# A nanobody against GABARAPL2

The starting design is a nanobody that sits across a helix and the neighbouring strands and loops of gamma-aminobutyric acid receptor-associated protein-like 2 (GABARAPL2). All structures and binding outcomes here are computed predictions, and none comes from an experiment.

Target sequence: MKWMFKEDHSLEHRCVESAKIRAKYPDRVPVIVEKVSGSQIVDIDKRKYLVPSDITVAQFMWIIRKRIQLPSEKAIFLFVDKTVPQSSLTMGQLYEKEKDEDGFLYVAYSGENTFGF

Starting design: QVQLVESGGGLVQAGDSLRVSCAGSGFTSSIKVTGWFRQAPGKEREFVASIILGILENYADSVRGRFTISRDNAESMMYLQMNSLKPEDTAVYYCAATSKFSKYYLEPSVYDYWGQGTQVTVSS

Computed backbone of the complex, before any changes:
């Protein structure tokens, strides 16, 4: 998947920014949220989030649904590294397991239970 | 202990703007939902706006497009920018917060901490 956040910001800038965030807000994790390319679901209006580490993936998914105003009958799927994360994990646990080399956690969303394409 | 103190209320004319502030002592990352409620004389306290997890902003229909809720980067201050004020906006405005994640942000009973209120009066 092509991440617009990585296209818009150099690796050096991303590393510096994530390190600043983690130092200033140790109980939060920096998360990038982008739509899977080609998905029919509505685009999100903001891609960078500072998320409390003690909320669950399920709770974060609810926030994303509400932010894109997704109707309750429409499906949303979250992917980290092409896999669906366990919804009971905290965002802090997910971050430590799956953070990128630049210090951000990258979360893709789709209206389809498929990744990449 | 979380303590909330509102400020910035006052008397303004219809069509004016006003910003009210909420200072939180102990206003930490443990706070999951923050919001504004208001109470006019003889009426029940009603929902105005909220922020969930610092991410999701919500507004009552009566203020949508005119009011903007925000928090500062240190999350010690919350603001309500009120534009295009109407006499119907006259009320005591209360800041509220809870450390529990809740989908029921419209309900006053969800909020554990409340400020004392700040009076906003809009004359015609």
């Amino acid at each position: 998947m092509k991440w617009m956040f990585k296209e818009d910001h150099s690796l050096e800038h991303r590393c510096v920014e994530s390190a600043k965030i983690r130092a200033k807000y140790p109980d939060r994790v920096p998360v990038i949220v982008e739509k899977v390319s080609g998905s029919q679901i509505v685009d999100i209006d903001k891609r960078k989030y500072l998320v409390p580490s003690d909320i669950t993936v399920a709770q974060f998914m609810w926030i994303i649904r509400k932010r894109i105003q997704l109707p309750s009958e429409k499906a949303i799927f979250l992917f980290v590294d092409k896999t669906v994360p366990q919804s009971s994990l905290t965002m802090g646990q997910l971050y430590e397991k799956e953070k990128d080399e630049d210090g951000f956690l990258y979360v893709a969303y789709s209206g389809e239970n498929t990744f990449g394409f | 202990q979380v303590q909330l103190v509102e400020s910035g209320g006052g008397l303004v004319q219809a069509g004016d703007s006003l910003r009210v502030s909420c200072a939180g002592s102990g206003f930490t990352s443990s706070i999951k939902v923050t919001g504004w409620f208001r109470q006019a004389p003889g009426k029940e306290r009603e929902f105005v706006a909220s922020i969930i997890l610092g991410i999701l902003e919500n507004y009552a229909d009566s203020v949508r497009g005119r009011f903007t809720i925000s928090r500062d980067n240190a999350e010690s201050m919350m603001y309500l920018q009120m534009n295009s004020l109407k006499p119907e906006d006259t009320a005591v405005y209360y800041c509220a917060a809870t450390s529990k994640f809740s989908k029921y942000y419209l309900e006053p009973s969800v909020y554990d901490y409340w400020g004392q209120g700040t009076q906003v009066t809009v004359s015609s």

Numbering is sequential along each chain and follows no antibody scheme. The binder's CDR2 loop gathers Ile52, Leu53, Ile55 and Leu56 around Ile63 of the target helix. From CDR3, Phe101 lies against target Gln59, Trp62 and Ile63, and Lys103 against Trp62. In CDR1, Ser29 hydrogen-bonds to target Asp27, and Lys32 forms a salt bridge with target Asp54. Substitutions always refer to the binder.

## CDR2 against the target helix

The first candidate combines p.Thr34Val, p.Ile52His and p.Thr98Ser, and is predicted to be damaging. His52 meets target Trp62 and Ile63 as isoleucine does, while binder positions 34 and 98 make no lasting contact in either form. A polar ring may suit this hydrophobic patch less well, but the contacts alone do not explain the loss.

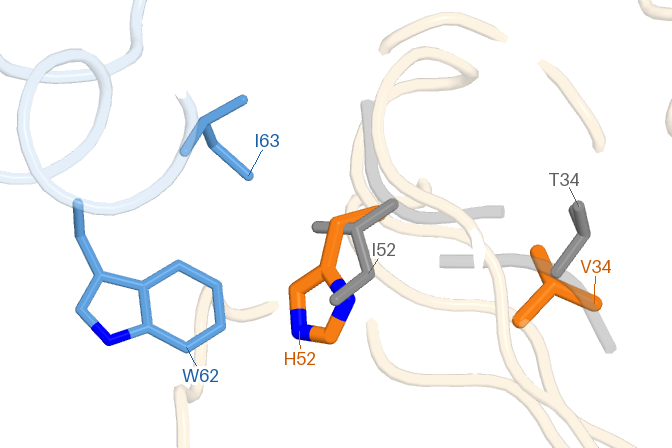
Substitutions p.Ile52His and p.Thr34Val with target Trp62 and Ile63, showing old side chains in gray, new ones in orange and target residues in blue. The close-ups each come from a single predicted structure, whose polar contacts are dashed; the text follows the consensus of the predictions, so the two can differ.

Also made from the starting design, p.Ile52Thr, p.Leu53Ala and p.Leu106Gly are together predicted to be advantageous. Thr52 keeps target Ile63 but releases Trp62, and Ala53 keeps target Pro52 but releases Ile55 and Ile63. Binder position 106 has no steady contact either way, while its neighbour Tyr105 now rests on target Trp62. Smaller side chains may let the loops settle better, though no single substitution can be credited. All three carry forward into the running best.

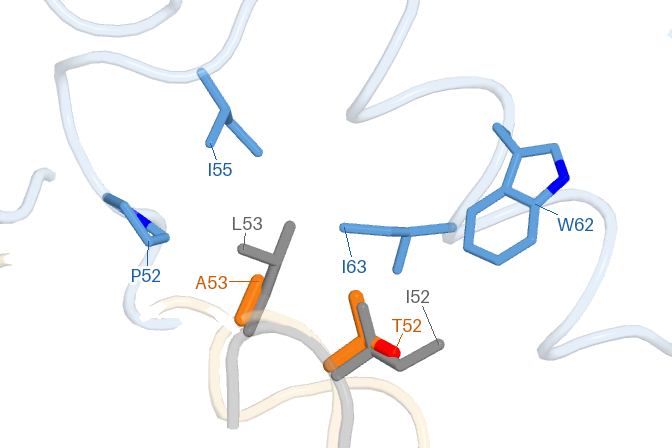
Substitutions p.Leu53Ala and p.Ile52Thr with target Pro52, Ile55, Trp62 and Ile63.

A candidate with p.Thr52Ile, p.Leu56His and p.Tyr105Phe is predicted to be tolerated, with no clear change. Ile52 trades target Ile63 for Trp62, which His56 leaves and Phe105 only grazes. His56 stays against target Lys66 and Arg67 and hydrogen-bonds to the arginine, which also gains a salt bridge from binder Glu57. New polar contacts may offset lost packing. The running best stands.

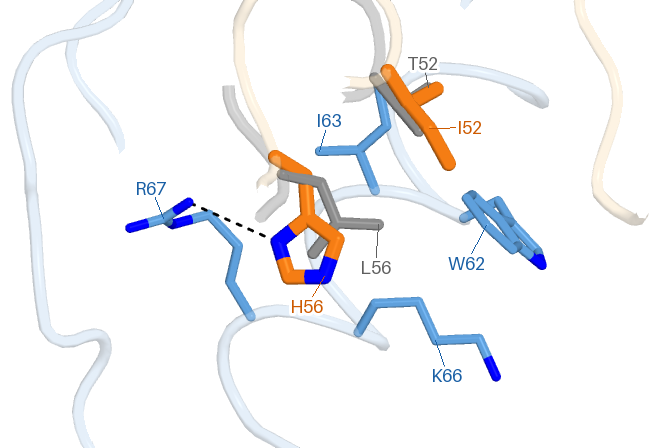
Substitutions p.Leu56His and p.Thr52Ile with target Trp62, Ile63, Lys66 and Arg67.

## From the Asp54 loop to the helix face

For p.Lys32Val, p.Thr52Met and p.Ala53Glu, the predicted effect is strongly damaging. Val32 retains target Pro52 but loses target Ile55 and the Asp54 salt bridge. Met52 still meets target Ile63, whereas Glu53 leaves Pro52 and only brushes target Arg28. The binder shifts, and its Ser29 no longer lies against target Asp27. Removing a positive charge and adding a negative one near acidic loops plausibly contributes.

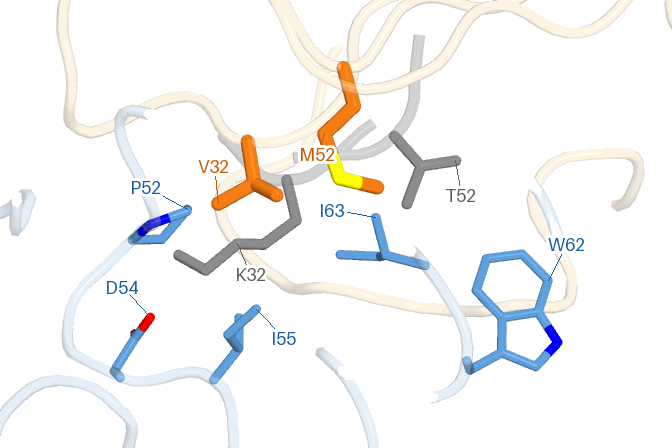
Substitutions p.Lys32Val and p.Thr52Met with target Pro52, Asp54 and Ile63.

Pairing p.Lys32Trp with p.Leu56Trp is predicted to be severely damaging. The binder cannot be placed reliably, so its new contacts are unknown. Tryptophan cannot replace the lysine's salt bridge to target Asp54, and it may be too bulky where Leu56 fits against target Trp62, Lys66 and Arg67.

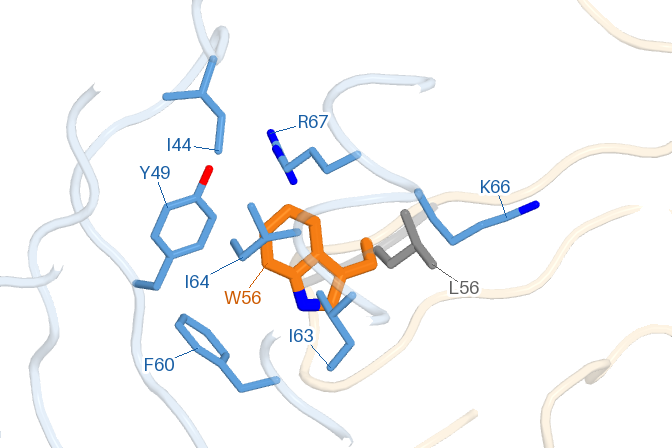
Substitution p.Leu56Trp, overlaid on the earlier pose, with target Ile63, Lys66 and Arg67.

Next come p.Ala53Val and p.Ile55Val, predicted to be highly damaging. No dependable pose emerges. In the running best, binder Ile55 nestles against target Tyr49, Val51 and Ile63, and makes a backbone hydrogen bond with Arg67. Valine is one carbon smaller and may underfill that site, although the added bulk beside target Pro52 could also matter.

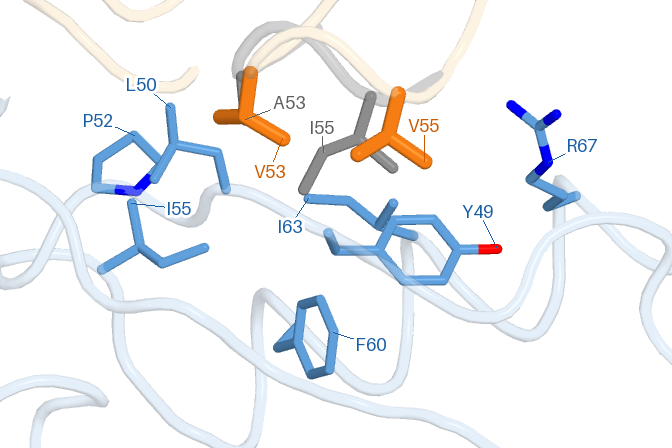
Substitutions p.Ile55Val and p.Ala53Val with target Tyr49, Pro52, Ile63 and Arg67.

The combination of p.Ala53Thr, p.Leu56Asn and p.Phe101Ile is predicted to be strongly damaging, and its placement is uncertain. Threonine and asparagine bring polar groups where nonpolar side chains meet target Pro52 and the helix. Isoleucine removes the ring that spans target Gln59, Trp62 and Ile63. Any of these could erode the packing.

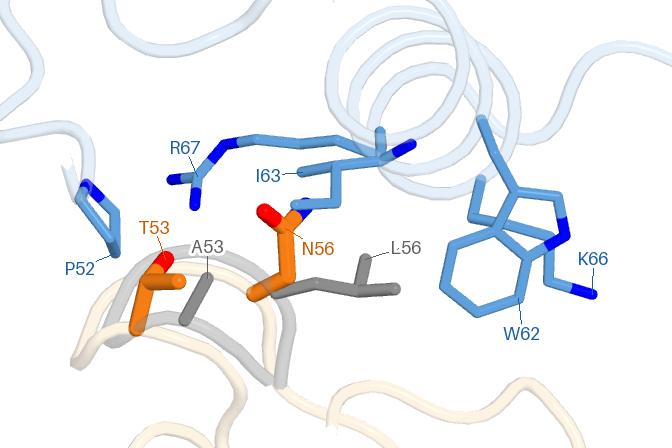
Substitutions p.Leu56Asn and p.Ala53Thr, overlaid on the earlier pose, with target Pro52, Trp62, Lys66 and Arg67.

With p.Lys32His and p.Thr52Phe, the change is predicted to be severely damaging. Without a trustworthy pose, only the old contacts offer clues. Histidine is shorter than lysine and mostly neutral, so it probably pairs poorly with target Asp54, and phenylalanine may crowd the spot where Thr52 touches target Ile63.

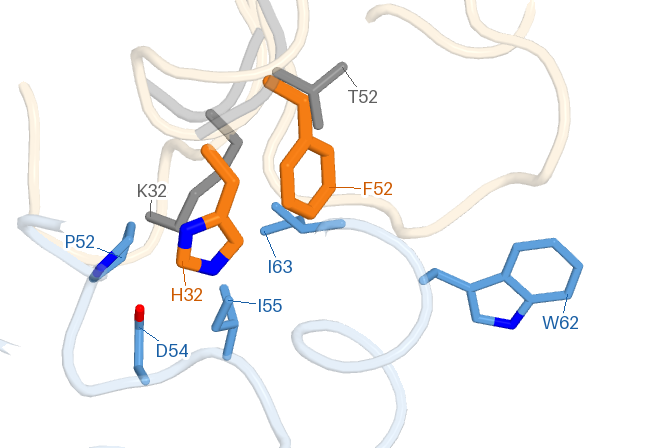
Substitutions p.Lys32His and p.Thr52Phe with target Pro52, Asp54, Trp62 and Ile63.

## The target's Tyr49 and Trp62 patches

Substitutions p.Ile55Leu and p.Phe101Tyr are together predicted to be damaging. The binder adopts a different pose, with Leu55 on target Gln93 instead of the Tyr49 site. Tyr101 leaves the helix to lie against target Asp27 and hydrogen-bond to Asp54. Moving a methyl branch and adding a hydroxyl look conservative, yet the pair is enough to rearrange the modelled interface.

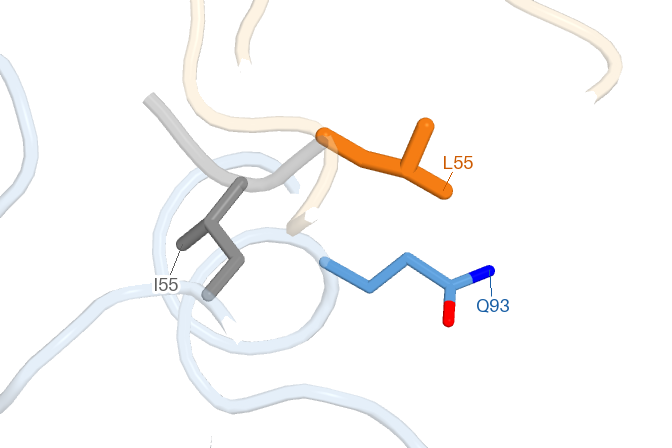
Substitution p.Ile55Leu with target Gln93, the old binder overlaid on the new pose.

A candidate carrying p.Ile55Gln, p.Phe101Tyr and p.Lys103Leu is predicted to be highly damaging, with no settled binding mode. In the old pose, glutamine would press a polar amide against target Tyr49, Val51 and Ile63, probably shedding water without adequate compensation. The other two substitutions alter side chains that cover target Trp62.

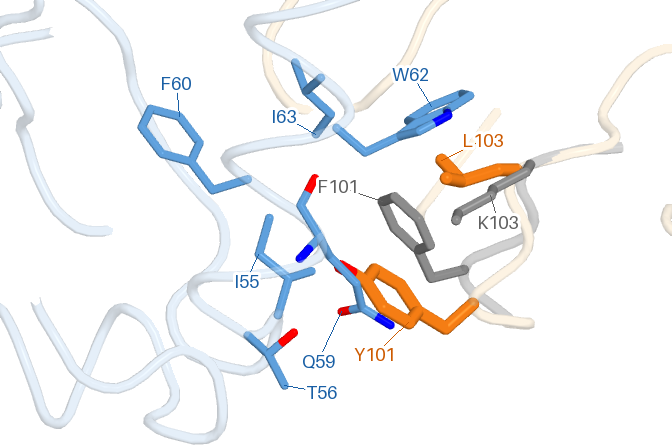
Substitutions p.Phe101Tyr and p.Lys103Leu, overlaid on the earlier pose, with target Gln59, Trp62 and Ile63.

For p.Ala53Val, p.Ile55Asp and p.Lys103Phe, the prediction is a strongly damaging effect, and the new contacts cannot be read with confidence. Burying a charged aspartate in the target's Tyr49 site is a likely cost, though inseparable from the changes facing target Pro52 and Trp62.

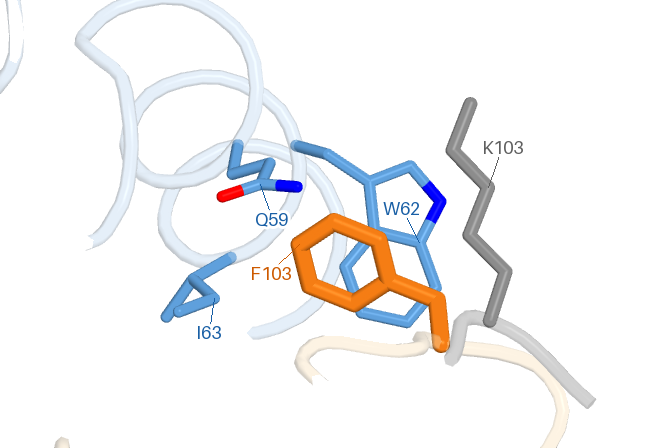
Substitution p.Lys103Phe, overlaid on the earlier pose, with target Gln59, Trp62 and Ile63.

Combining p.Ile55Leu, p.Leu56Thr and p.Lys103Phe is predicted to be severely damaging and leaves the pose unresolved. Leucine offers the target's Tyr49 site a different shape, and threonine may be too short to span target Trp62, Lys66 and Arg67. The effect of phenylalanine beside Trp62 remains unclear.

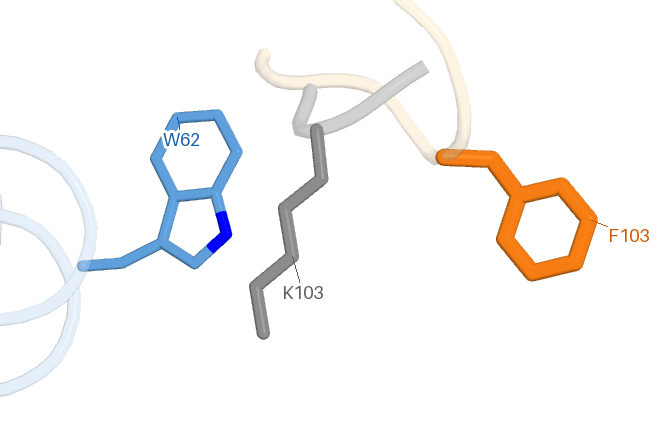
Substitution p.Lys103Phe, overlaid on the earlier pose, with target Trp62.

Together, p.Ser29Thr, p.Ile55Trp and p.Lys103Ile are predicted to be highly damaging. No convincing complex results. Threonine retains a hydroxyl for target Asp27 and isoleucine could still touch target Trp62, so suspicion falls on tryptophan, which may overfill the Tyr49 site.

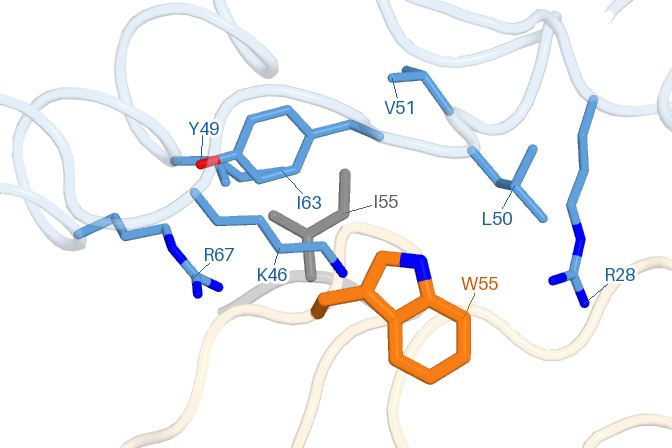
Substitution p.Ile55Trp, overlaid on the earlier pose, with target Tyr49, Val51, Ile63 and Arg67.

The set p.Ile55Val, p.Leu56Ile and p.Phe101Pro is predicted to be strongly damaging, with the binder's position left in doubt. Two CDR2 side chains that grip the target's strand and helix change shape, while proline removes an aromatic contact and constrains the CDR3 backbone. All three remain nonpolar, suggesting that hydrophobicity alone is insufficient.

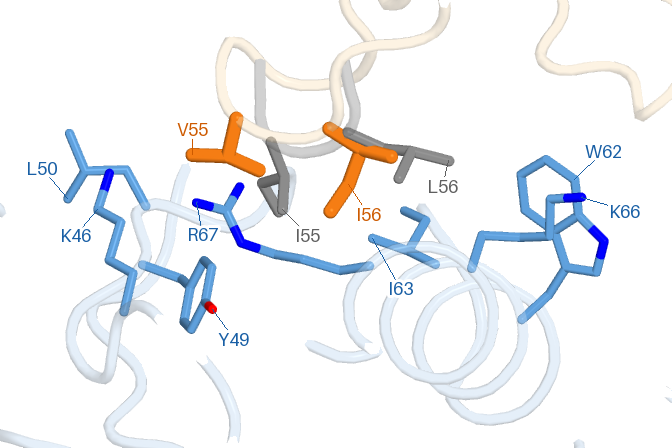
Substitutions p.Leu56Ile and p.Ile55Val, overlaid on the earlier pose, with target Tyr49, Trp62, Ile63 and Arg67.

## Around target Pro52, Trp62 and Asp27

A candidate with p.Ala53Val and p.Lys103Leu is predicted to be damaging. Val53 keeps target Pro52 and adds Ile63, and Leu103 keeps target Trp62. However, binder Thr52 loses Ile63, and binder Leu56 and Phe101 both lose Trp62. The local gain appears to come at the expense of wider packing on the helix.

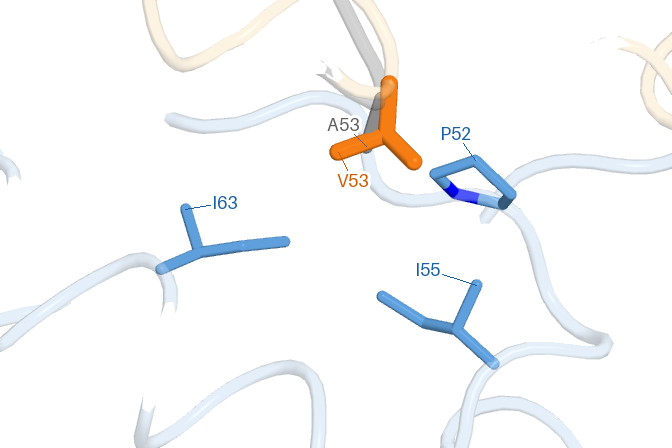
Substitution p.Ala53Val with target Pro52, Ile55 and Ile63.

The pair p.Ser29Tyr and p.Lys103Tyr is predicted to be advantageous. Tyr29 gives up the hydrogen bond to target Asp27 and only skims that residue, while binder framework residue Asn73 gains contact with target Tyr25. Tyr103 stays on target Trp62, where a ring may offer a broader surface than lysine's flexible chain. Neither substitution is tested alone, and both carry forward.

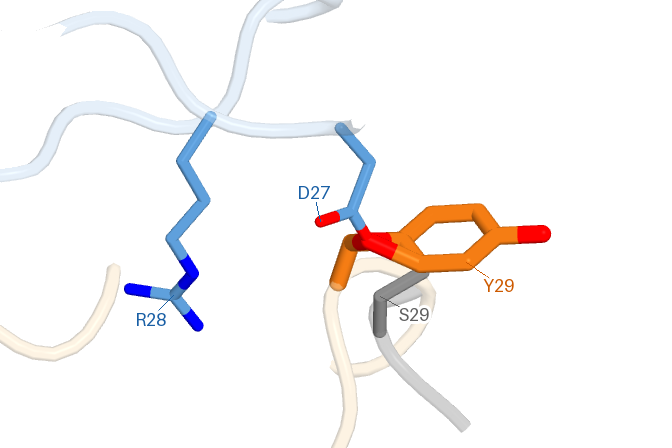
Substitution p.Ser29Tyr with target Asp27 and Arg28.

## The whole interface

The overall best design carries p.Ser29Tyr, p.Ile52Thr, p.Leu53Ala, p.Lys103Tyr and p.Leu106Gly. It is predicted to bind better than the starting design, and its interface is modelled with moderate confidence.

Final design: QVQLVESGGGLVQAGDSLRVSCAGSGFTYSIKVTGWFRQAPGKEREFVASITAGILENYADSVRGRFTISRDNAESMMYLQMNSLKPEDTAVYYCAATSKFSYYYGEPSVYDYWGQGTQVTVSS

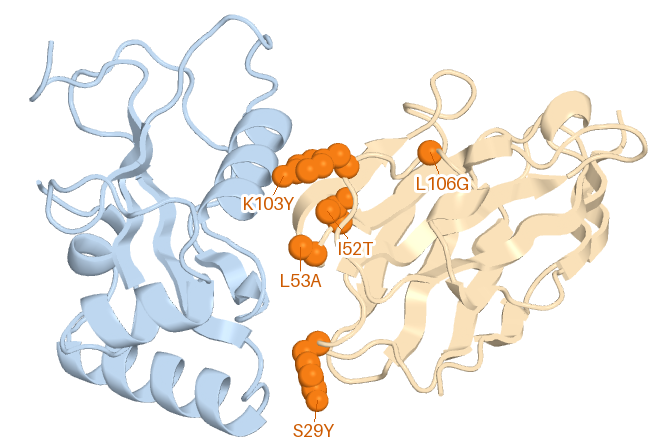
The final complex, with the target pale blue, the binder pale orange and side chains that differ from the start as orange spheres.

The predictions favor a closely fitted hydrophobic centre on the binder: Ile55 against target Tyr49 and Ile63, Leu56 along target Trp62, Lys66 and Arg67, and Phe101 across the helix. Beside it, they favor a positive Lys32 opposite target Asp54. Every candidate altering binder position 32, 55 or 101 fares worse, though always with other substitutions present. Position 56 accepts histidine in one combination.

Around that centre, the predictions favor small Thr52 and Ala53 in the binder, introduced together with Gly106, and aromatic Tyr103 and Tyr105 against target Trp62. Binder Arg71 lies near target Arg28, a possible repulsion that remains untested. The changes they disfavor are removing the charge at binder position 32, reshaping position 55 or making it polar, replacing Phe101, and gaining a single contact at the cost of packing on the target's Trp62 and Ile63.